A site that mixes greasy and polar groups poses a double problem: a binder must cover the hydrophobic surface while offering partners to the polar groups it shields from water. The target here, a bacterial cupin, presents such a mixture, with methionine, leucine and aromatic rings alongside histidine, serine and glutamate.

The target sequence is: MKGGPSIKHLDDVPAEEMLRYEFADGRTASIWEKWIELSPRYFAFWNKWDPGAISSQHGHTGDHSNFILAGEIRCGDVVARAGTHIMLEWGDVFGPWEAGPEGCELYGFIAGEGQPFSGDTTAYEALLKARGARSVPLPMPKRLPPWILAKLGLPFTSSTTNWTAST

The starting binder is a nanobody: QVQLVESGGGLVQAGGSLRLSCAASGSTFPINLMGWYRQAPGKQRELVAAIFTTGGTFYGDFVKGRFTISRGNAKNTVYLQMNSLSVEDTAVYYCAADVPPLLTGVERYWGQGTQVTVSS

Here is the predicted structure of the unmutated complex.
């Protein structure tokens, strides 16, 4: 029998810096993530995109809902301002994404395994060049639960990669 | 930075076989997906095969069972076994790796490419 619902306020969830971009003029922009619910069956998160932060065209191995809470995020001619819902089903790709001049805050939910994968990189590379931006490597977040590392980062082996999520 | 090193390209007769190898190094984050893309002169780069760390595989429609992607024993190594090659398979073959930041995006890295030439 379960002990009841998980209830969390965002103020009590720590933020992790997940992506950072450096621009030719010396400024930076990052994407910050709070892991509200991290489960083998789903992932609920909050993102804050600094002004001008960029993400590649990508999809996930799970249905992926996003709701824009503040600011806006852009993909080509699409401008998703606060109040916009974006639904990407398993295997859909969309992007590249760029936060507007005020940045963007969103809530997201990914069902299933939720593994990200790249779509076409041509437009993303062109956007980075047009903005004078490049992504910067970051260390692995220390708060990442060990089971998520096994799910995401098991070494490639020839035949028998076995793991069990535990929390 | 992530570095990808391909090997195994070359010249082969039509109907022949080649095995491509790729090893990735330098990643702080776990590599989520590795795969092979190809580009022939005047054409866009297209997916050949990809494999997730969980074992799921994807193939381009043109593969039609002729190619097999697999993971190696060595960390972050993949192979592409290419059988029944035809002149239409002549291209530069690129290894690619997706390195996710967790859950919100992915960064793709490319190898320098290895030439595969199929002669009739």

Residues are numbered sequentially along each chain, without an antibody scheme. All structures and binding effects come from computed models of the complex, not from measurements.

Round 1 begins from the starting nanobody. Given N32T, G105Y and R108Q, the variant is expected to surpass it in binding. In the CDR3 loop, Gly105 only grazes the target, whereas tyrosine packs against target Met18, Leu19, Ile31, Trp49, Ser55 and His58 and hydrogen-bonds to Asn47 and Trp49. Binder position 32 trades hydrogen bonds for packing on target Leu152, and position 108 keeps its partners. Filling empty space plausibly drives the gain, though the tyrosine is not tested alone. All three substitutions enter the running best.

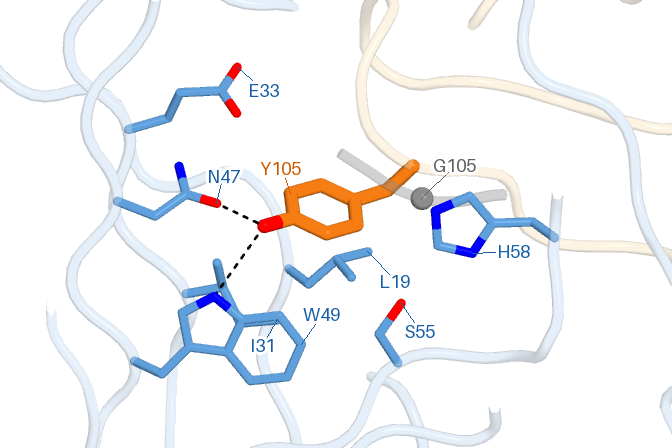
G105Y is shown near target Leu19, Asn47, Trp49 and His58, with the old side chain gray, the new one orange and target residues blue. Only one of the repeated predictions is pictured each time, with dashes for its possible hydrogen bonds; some don't hold up in repeat predictions, and the text doesn't count them.

In round 2, adding F52I, T53V and T104Y should make binding much weaker. The variant cannot be placed reliably, so only the old contacts offer clues. Binder Phe52 rests on target Thr61, Gln115 and Phe117, while binder Thr104 hydrogen-bonds to target Glu33 in a space that may be too tight for tyrosine.

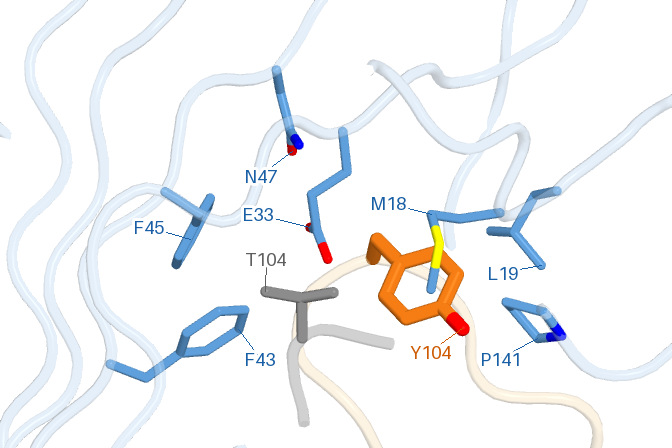
T104Y is laid onto the earlier pose beside target Glu33, Phe43 and Phe45.

If you make M34I and Y105I in round 3, predicted binding goes down. Binder Ile105 still touches target Met18, Leu19 and Ile31, but has no hydroxyl to offer Asn47 and Trp49. Binder position 34 makes no steady contact either way, which points toward the lost tyrosine.

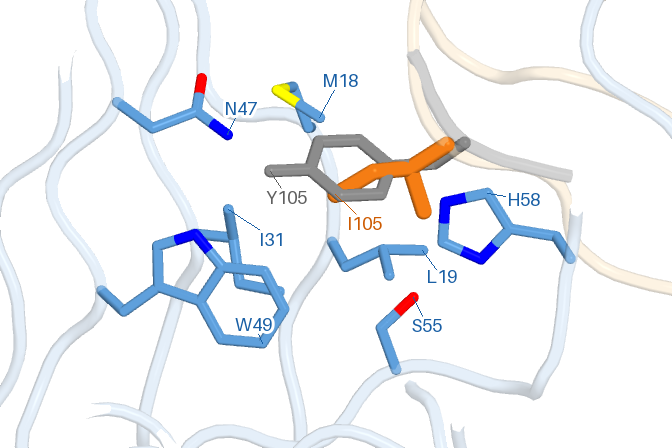
Y105I is shown with target Leu19, Ile31, Asn47 and Trp49.

With L33F, G55R and L103F in round 4, modelled affinity falls sharply, and no dependable pose emerges. Beforehand, binder Leu33 lies on target Phe117, and binder Leu103 on target Phe43, Ile148 and Leu152. Every substitution adds bulk, so crowding is possible, but the contacts identify no culprit.

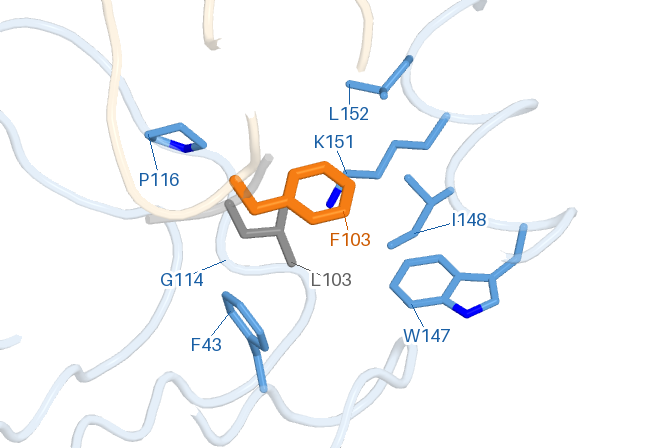
L103F is shown among target Phe43, Ile148, Lys151 and Leu152.

Given T32N, T54S and L102T, the round 5 variant is expected to fall short of the running best. Binder Leu102 reaches target Met18, Trp35 and Leu144, while the shorter, more polar threonine reaches only Met18. Binder Asn32 regains a hydrogen bond to the backbone of target Pro116, apparently too little compensation.

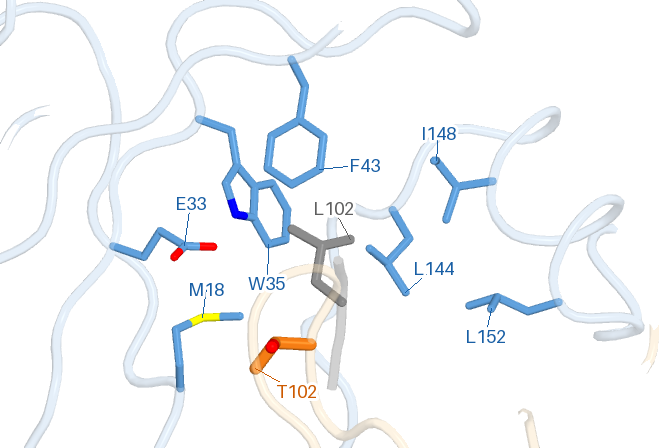
L102T is shown with target Met18, Trp35 and Leu144.

Adding P100A and Q108R in round 6 should make binding tighter. The contacts do not readily explain why: binder Ala100 touches target Pro116 less than proline does, and binder Arg108 lies on target Ser118 and Thr121 just as glutamine does. Both substitutions are carried forward.

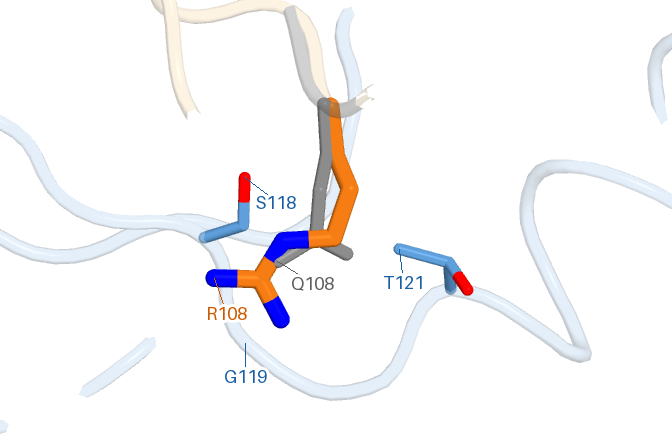
Q108R is shown beside target Ser118, Gly119 and Thr121.

If you make P30I, T32N and Y105V in round 7, computed binding drops steeply. Binder Val105 touches target Met18 and Leu19 but cannot replace the tyrosine's hydrogen bonds. The pose also shifts, and binder Phe29 leaves target Leu138 and Met140.

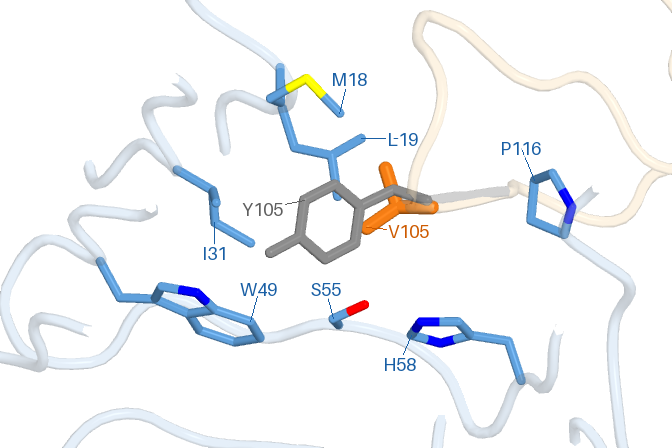
Y105V is shown with target Met18, Leu19 and Trp49.

With P101W, T104F and V106I in round 8, predicted affinity falls. Binder Phe104 packs against target Asn47, Trp49 and His58, giving up threonine's hydrogen bond to Glu33. As the pose shifts, the loop's backbone also loses its bonds to target Ser56, His58 and His60. Larger side chains seem to pull the backbone away from its partners.

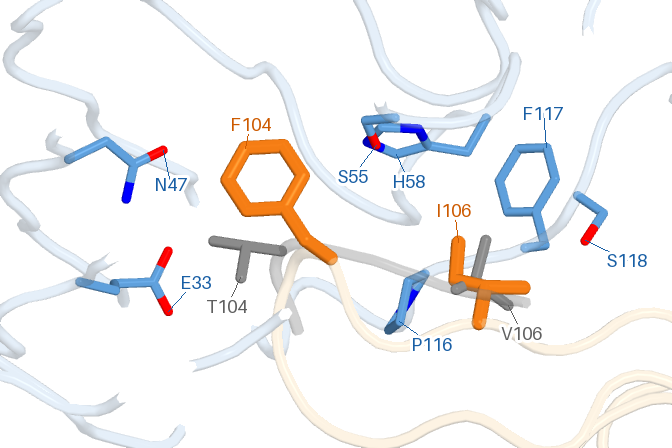
T104F and V106I are shown with target Glu33, Asn47, His58 and Phe117.

Given D98S, L102D and Y105W, the round 9 variant is expected to fall far short of the running best. Its placement is uncertain, but chemistry suggests several costs. Binder Asp102 brings a charge to a hydrophobic patch, Trp105 may be too large, and Ser98 may not reproduce aspartate's hydrogen bonds to target Ser118.

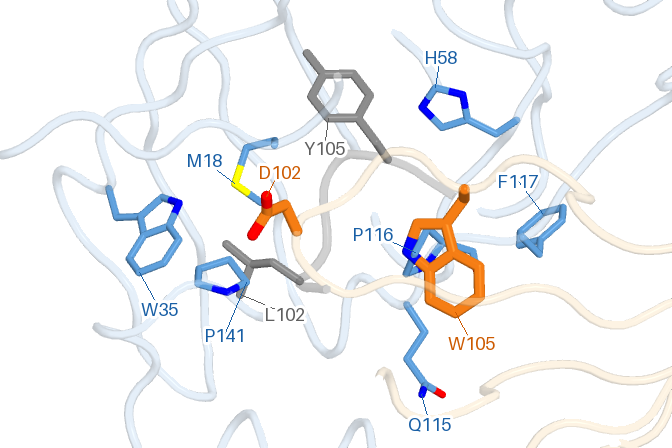
Y105W and L102D are laid onto the earlier pose near target Met18, Trp35 and His58.

Adding I51A, Y105R and R108Y in round 10 should weaken binding. In a shifted pose, binder Arg105 bonds to the backbone of target Leu138 and Pro139 instead of to Asn47 and Trp49, and binder position 51 loses target Phe156. New hydrogen bonds need not repay the loss of a well-fitted ring.

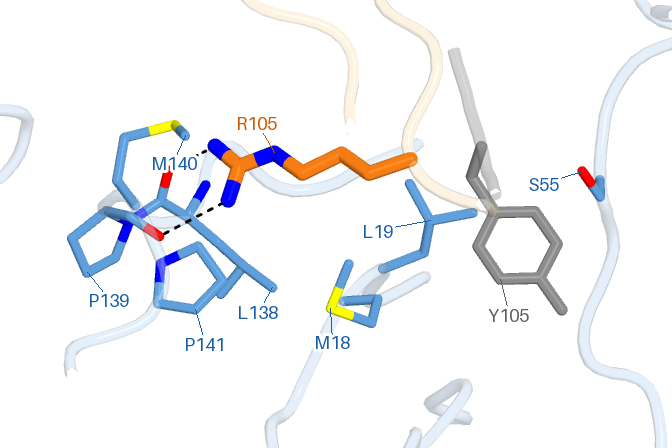
Y105R is shown with target Met18, Leu138, Pro139 and Met140.

If you make T54I and Y105L in round 11, modelled binding goes down a long way. Binder position 54 only brushes the target before and after. Binder Leu105 keeps target Leu19 and Ile31 but loses Asn47, Trp49 and Ser55, suggesting that hydrophobicity alone is insufficient here.

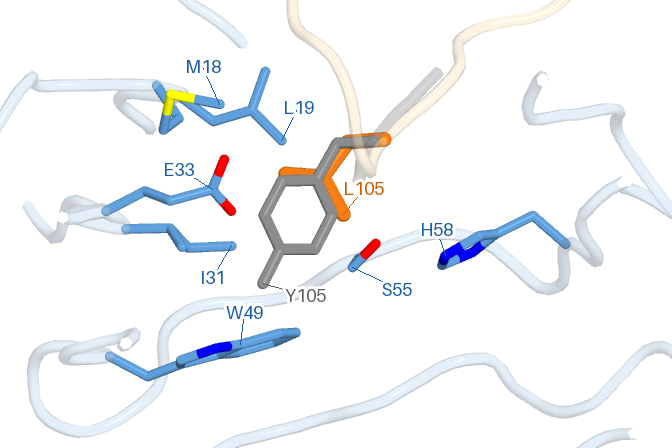
Y105L is shown with target Leu19, Ile31, Trp49 and Ser55.

With I31T, Y105Q and V106I in round 12, expected affinity falls. Binder Gln105 hydrogen-bonds to target Ser55 but packs only on Leu19, so polarity alone seems insufficient too. Binder position 31 loses target Phe156, while binder Ile106 keeps valine's contacts.

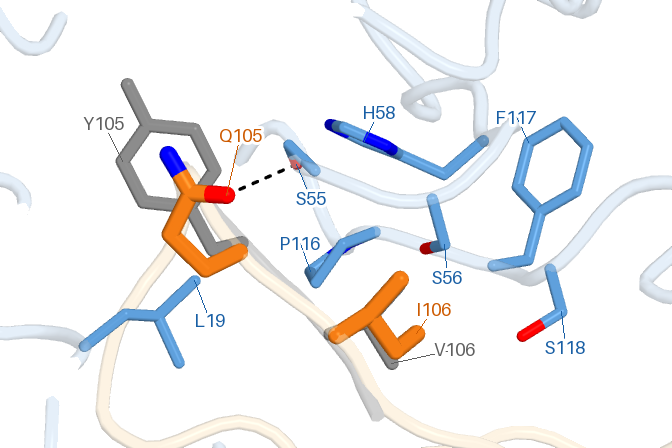
Y105Q and V106I are shown with target Leu19, Ser55, Ser56 and Phe117.

Given D98N, L102Y and L103N, the round 13 variant is predicted to trail the running best by a wide margin. It adopts a different pose, in which binder position 98 loses target Ser118 and binder position 103 loses target Phe43 and His60. The polar replacements for the leucines find other partners, probably at the expense of hydrophobic burial.

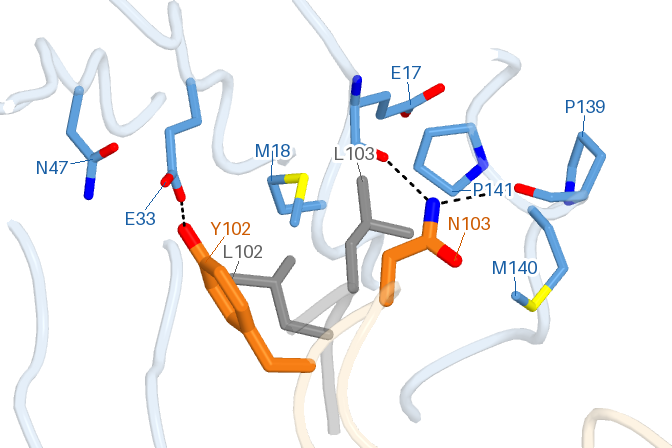
L102Y and L103N are shown near target Glu17, Met18 and Glu33, with the old binder laid onto the new pose.

Adding G56R, P101I and L103F in round 14 should tighten binding. Where glycine has no steady contact, binder Arg56 lies on target Trp90 and forms a salt bridge with Glu113. Binder Ile101 covers target Met18 and Leu19. Binder Phe103 spans target Phe43, Ile148, Lys151 and Leu152 while keeping its backbone bond to His60. Any of these could contribute, and all join the running best. L103F also appears in round 4, so that loss probably reflects its companions or the earlier background.

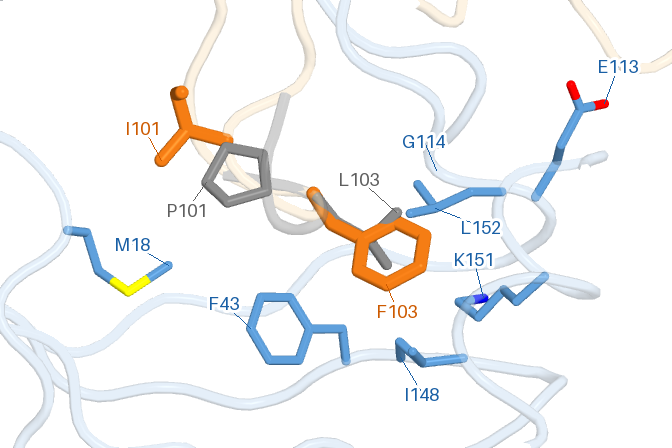
L103F and P101I are shown with target Met18, Phe43, Ile148 and Leu152.

If you make F29Y, T32N and Y105R in round 15, predicted binding goes down sharply. Of the tyrosine's partners, binder Arg105 retains only target Leu19. Binder Tyr29 and Asn32 bond to the target backbone at Leu138 and Pro116, respectively, but apparently cannot make up the difference.

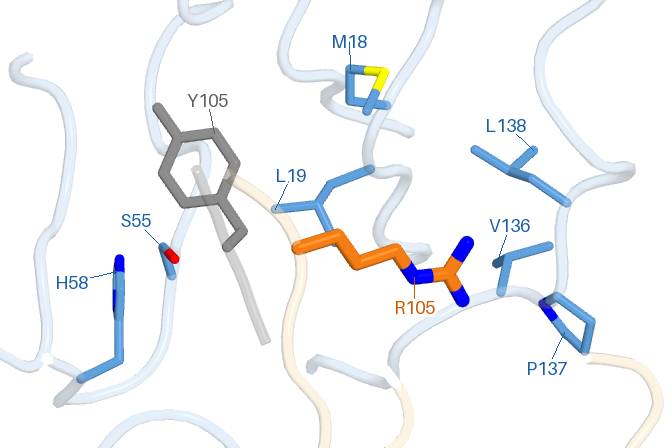
Y105R is shown with target Leu19, Ser55 and His58.

With I101Y and F103G in round 16, computed affinity falls. Binder Gly103 keeps the backbone bond to target His60 but loses all the ring's packing, and binder Tyr101 loses target Met18. Reduced hydrophobic contact is the likely cost.

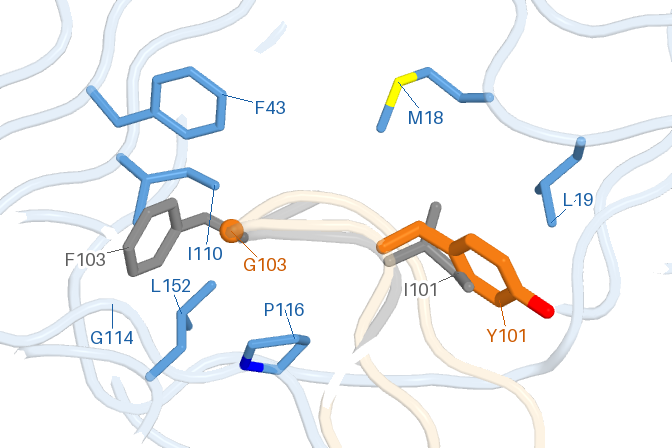
F103G and I101Y are shown with target Met18, Leu19, Phe43 and Leu152.

Given F29Y, T54D and Y105R, the round 17 variant is expected to bind far less well than the running best. Binder Arg105 again holds only target Leu19. Binder Thr54 hydrogen-bonds to target Glu113, whereas aspartate makes no steady contact, perhaps because like charges repel.

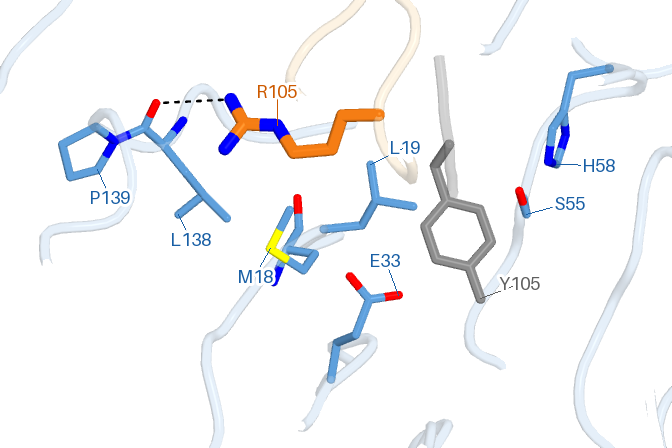
Y105R is shown near target Leu19, Glu33, Ser55 and His58.

Adding F29Y and F52L in round 18 should make binding weaker. Binder Phe29 touches target Met18, Pro139, Met140 and Pro141, but tyrosine keeps only Met140. Binder Leu52 merely skims target Thr61 and Phe117, where phenylalanine packs. Either loss could account for the result.

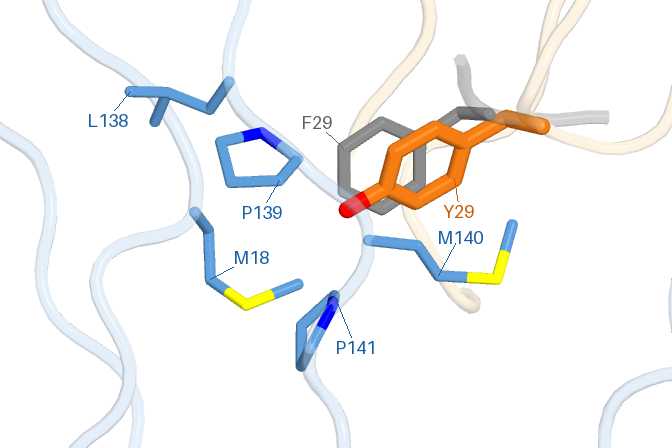
F29Y is shown with target Met18, Pro139, Met140 and Pro141.

The overall best is the round 14 design, carrying N32T, G56R, P100A, P101I, L103F and G105Y, with position 108 back at arginine. Its interface is modelled with confidence, and it is predicted to bind far better than the start.

Its sequence is: QVQLVESGGGLVQAGGSLRLSCAASGSTFPITLMGWYRQAPGKQRELVAAIFTTGRTFYGDFVKGRFTISRGNAKNTVYLQMNSLSVEDTAVYYCAADVAILFTYVERYWGQGTQVTVSS

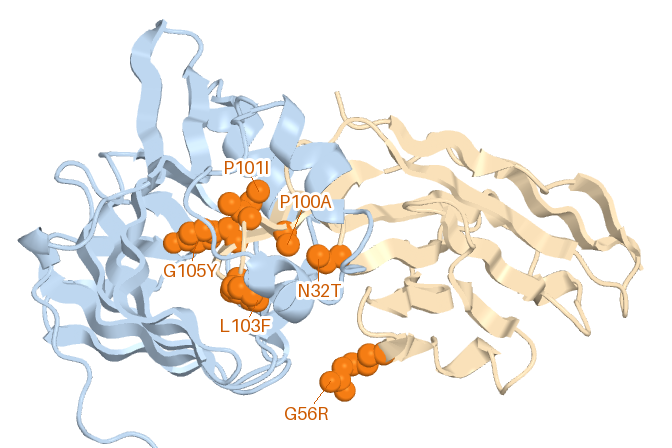
The whole final complex is shown with the target pale blue, the binder pale orange and side chains that differ from the start as orange spheres.

The predictions favor a binder whose CDR3 carries the interface. At position 105 they favor tyrosine, which combines ring packing with hydrogen bonds to target Asn47 and Trp49. Every variant replacing it fares worse, although each also has other substitutions. Binder positions 101 to 103 suit hydrophobic side chains, here isoleucine, leucine and phenylalanine, facing target Met18, Trp35, Phe43 and the helix around Ile148. Binder Asp98, Thr104 and the loop backbone supply polar anchors. Around this core, the models favor phenylalanine at binder positions 29 and 52, and threonine at 54 and arginine at 56 beside target Glu113. They disfavor aromatic bulk at binder position 104, polar or charged residues at 102, loss of hydrophobic packing at 103, and a negative charge facing target Glu113.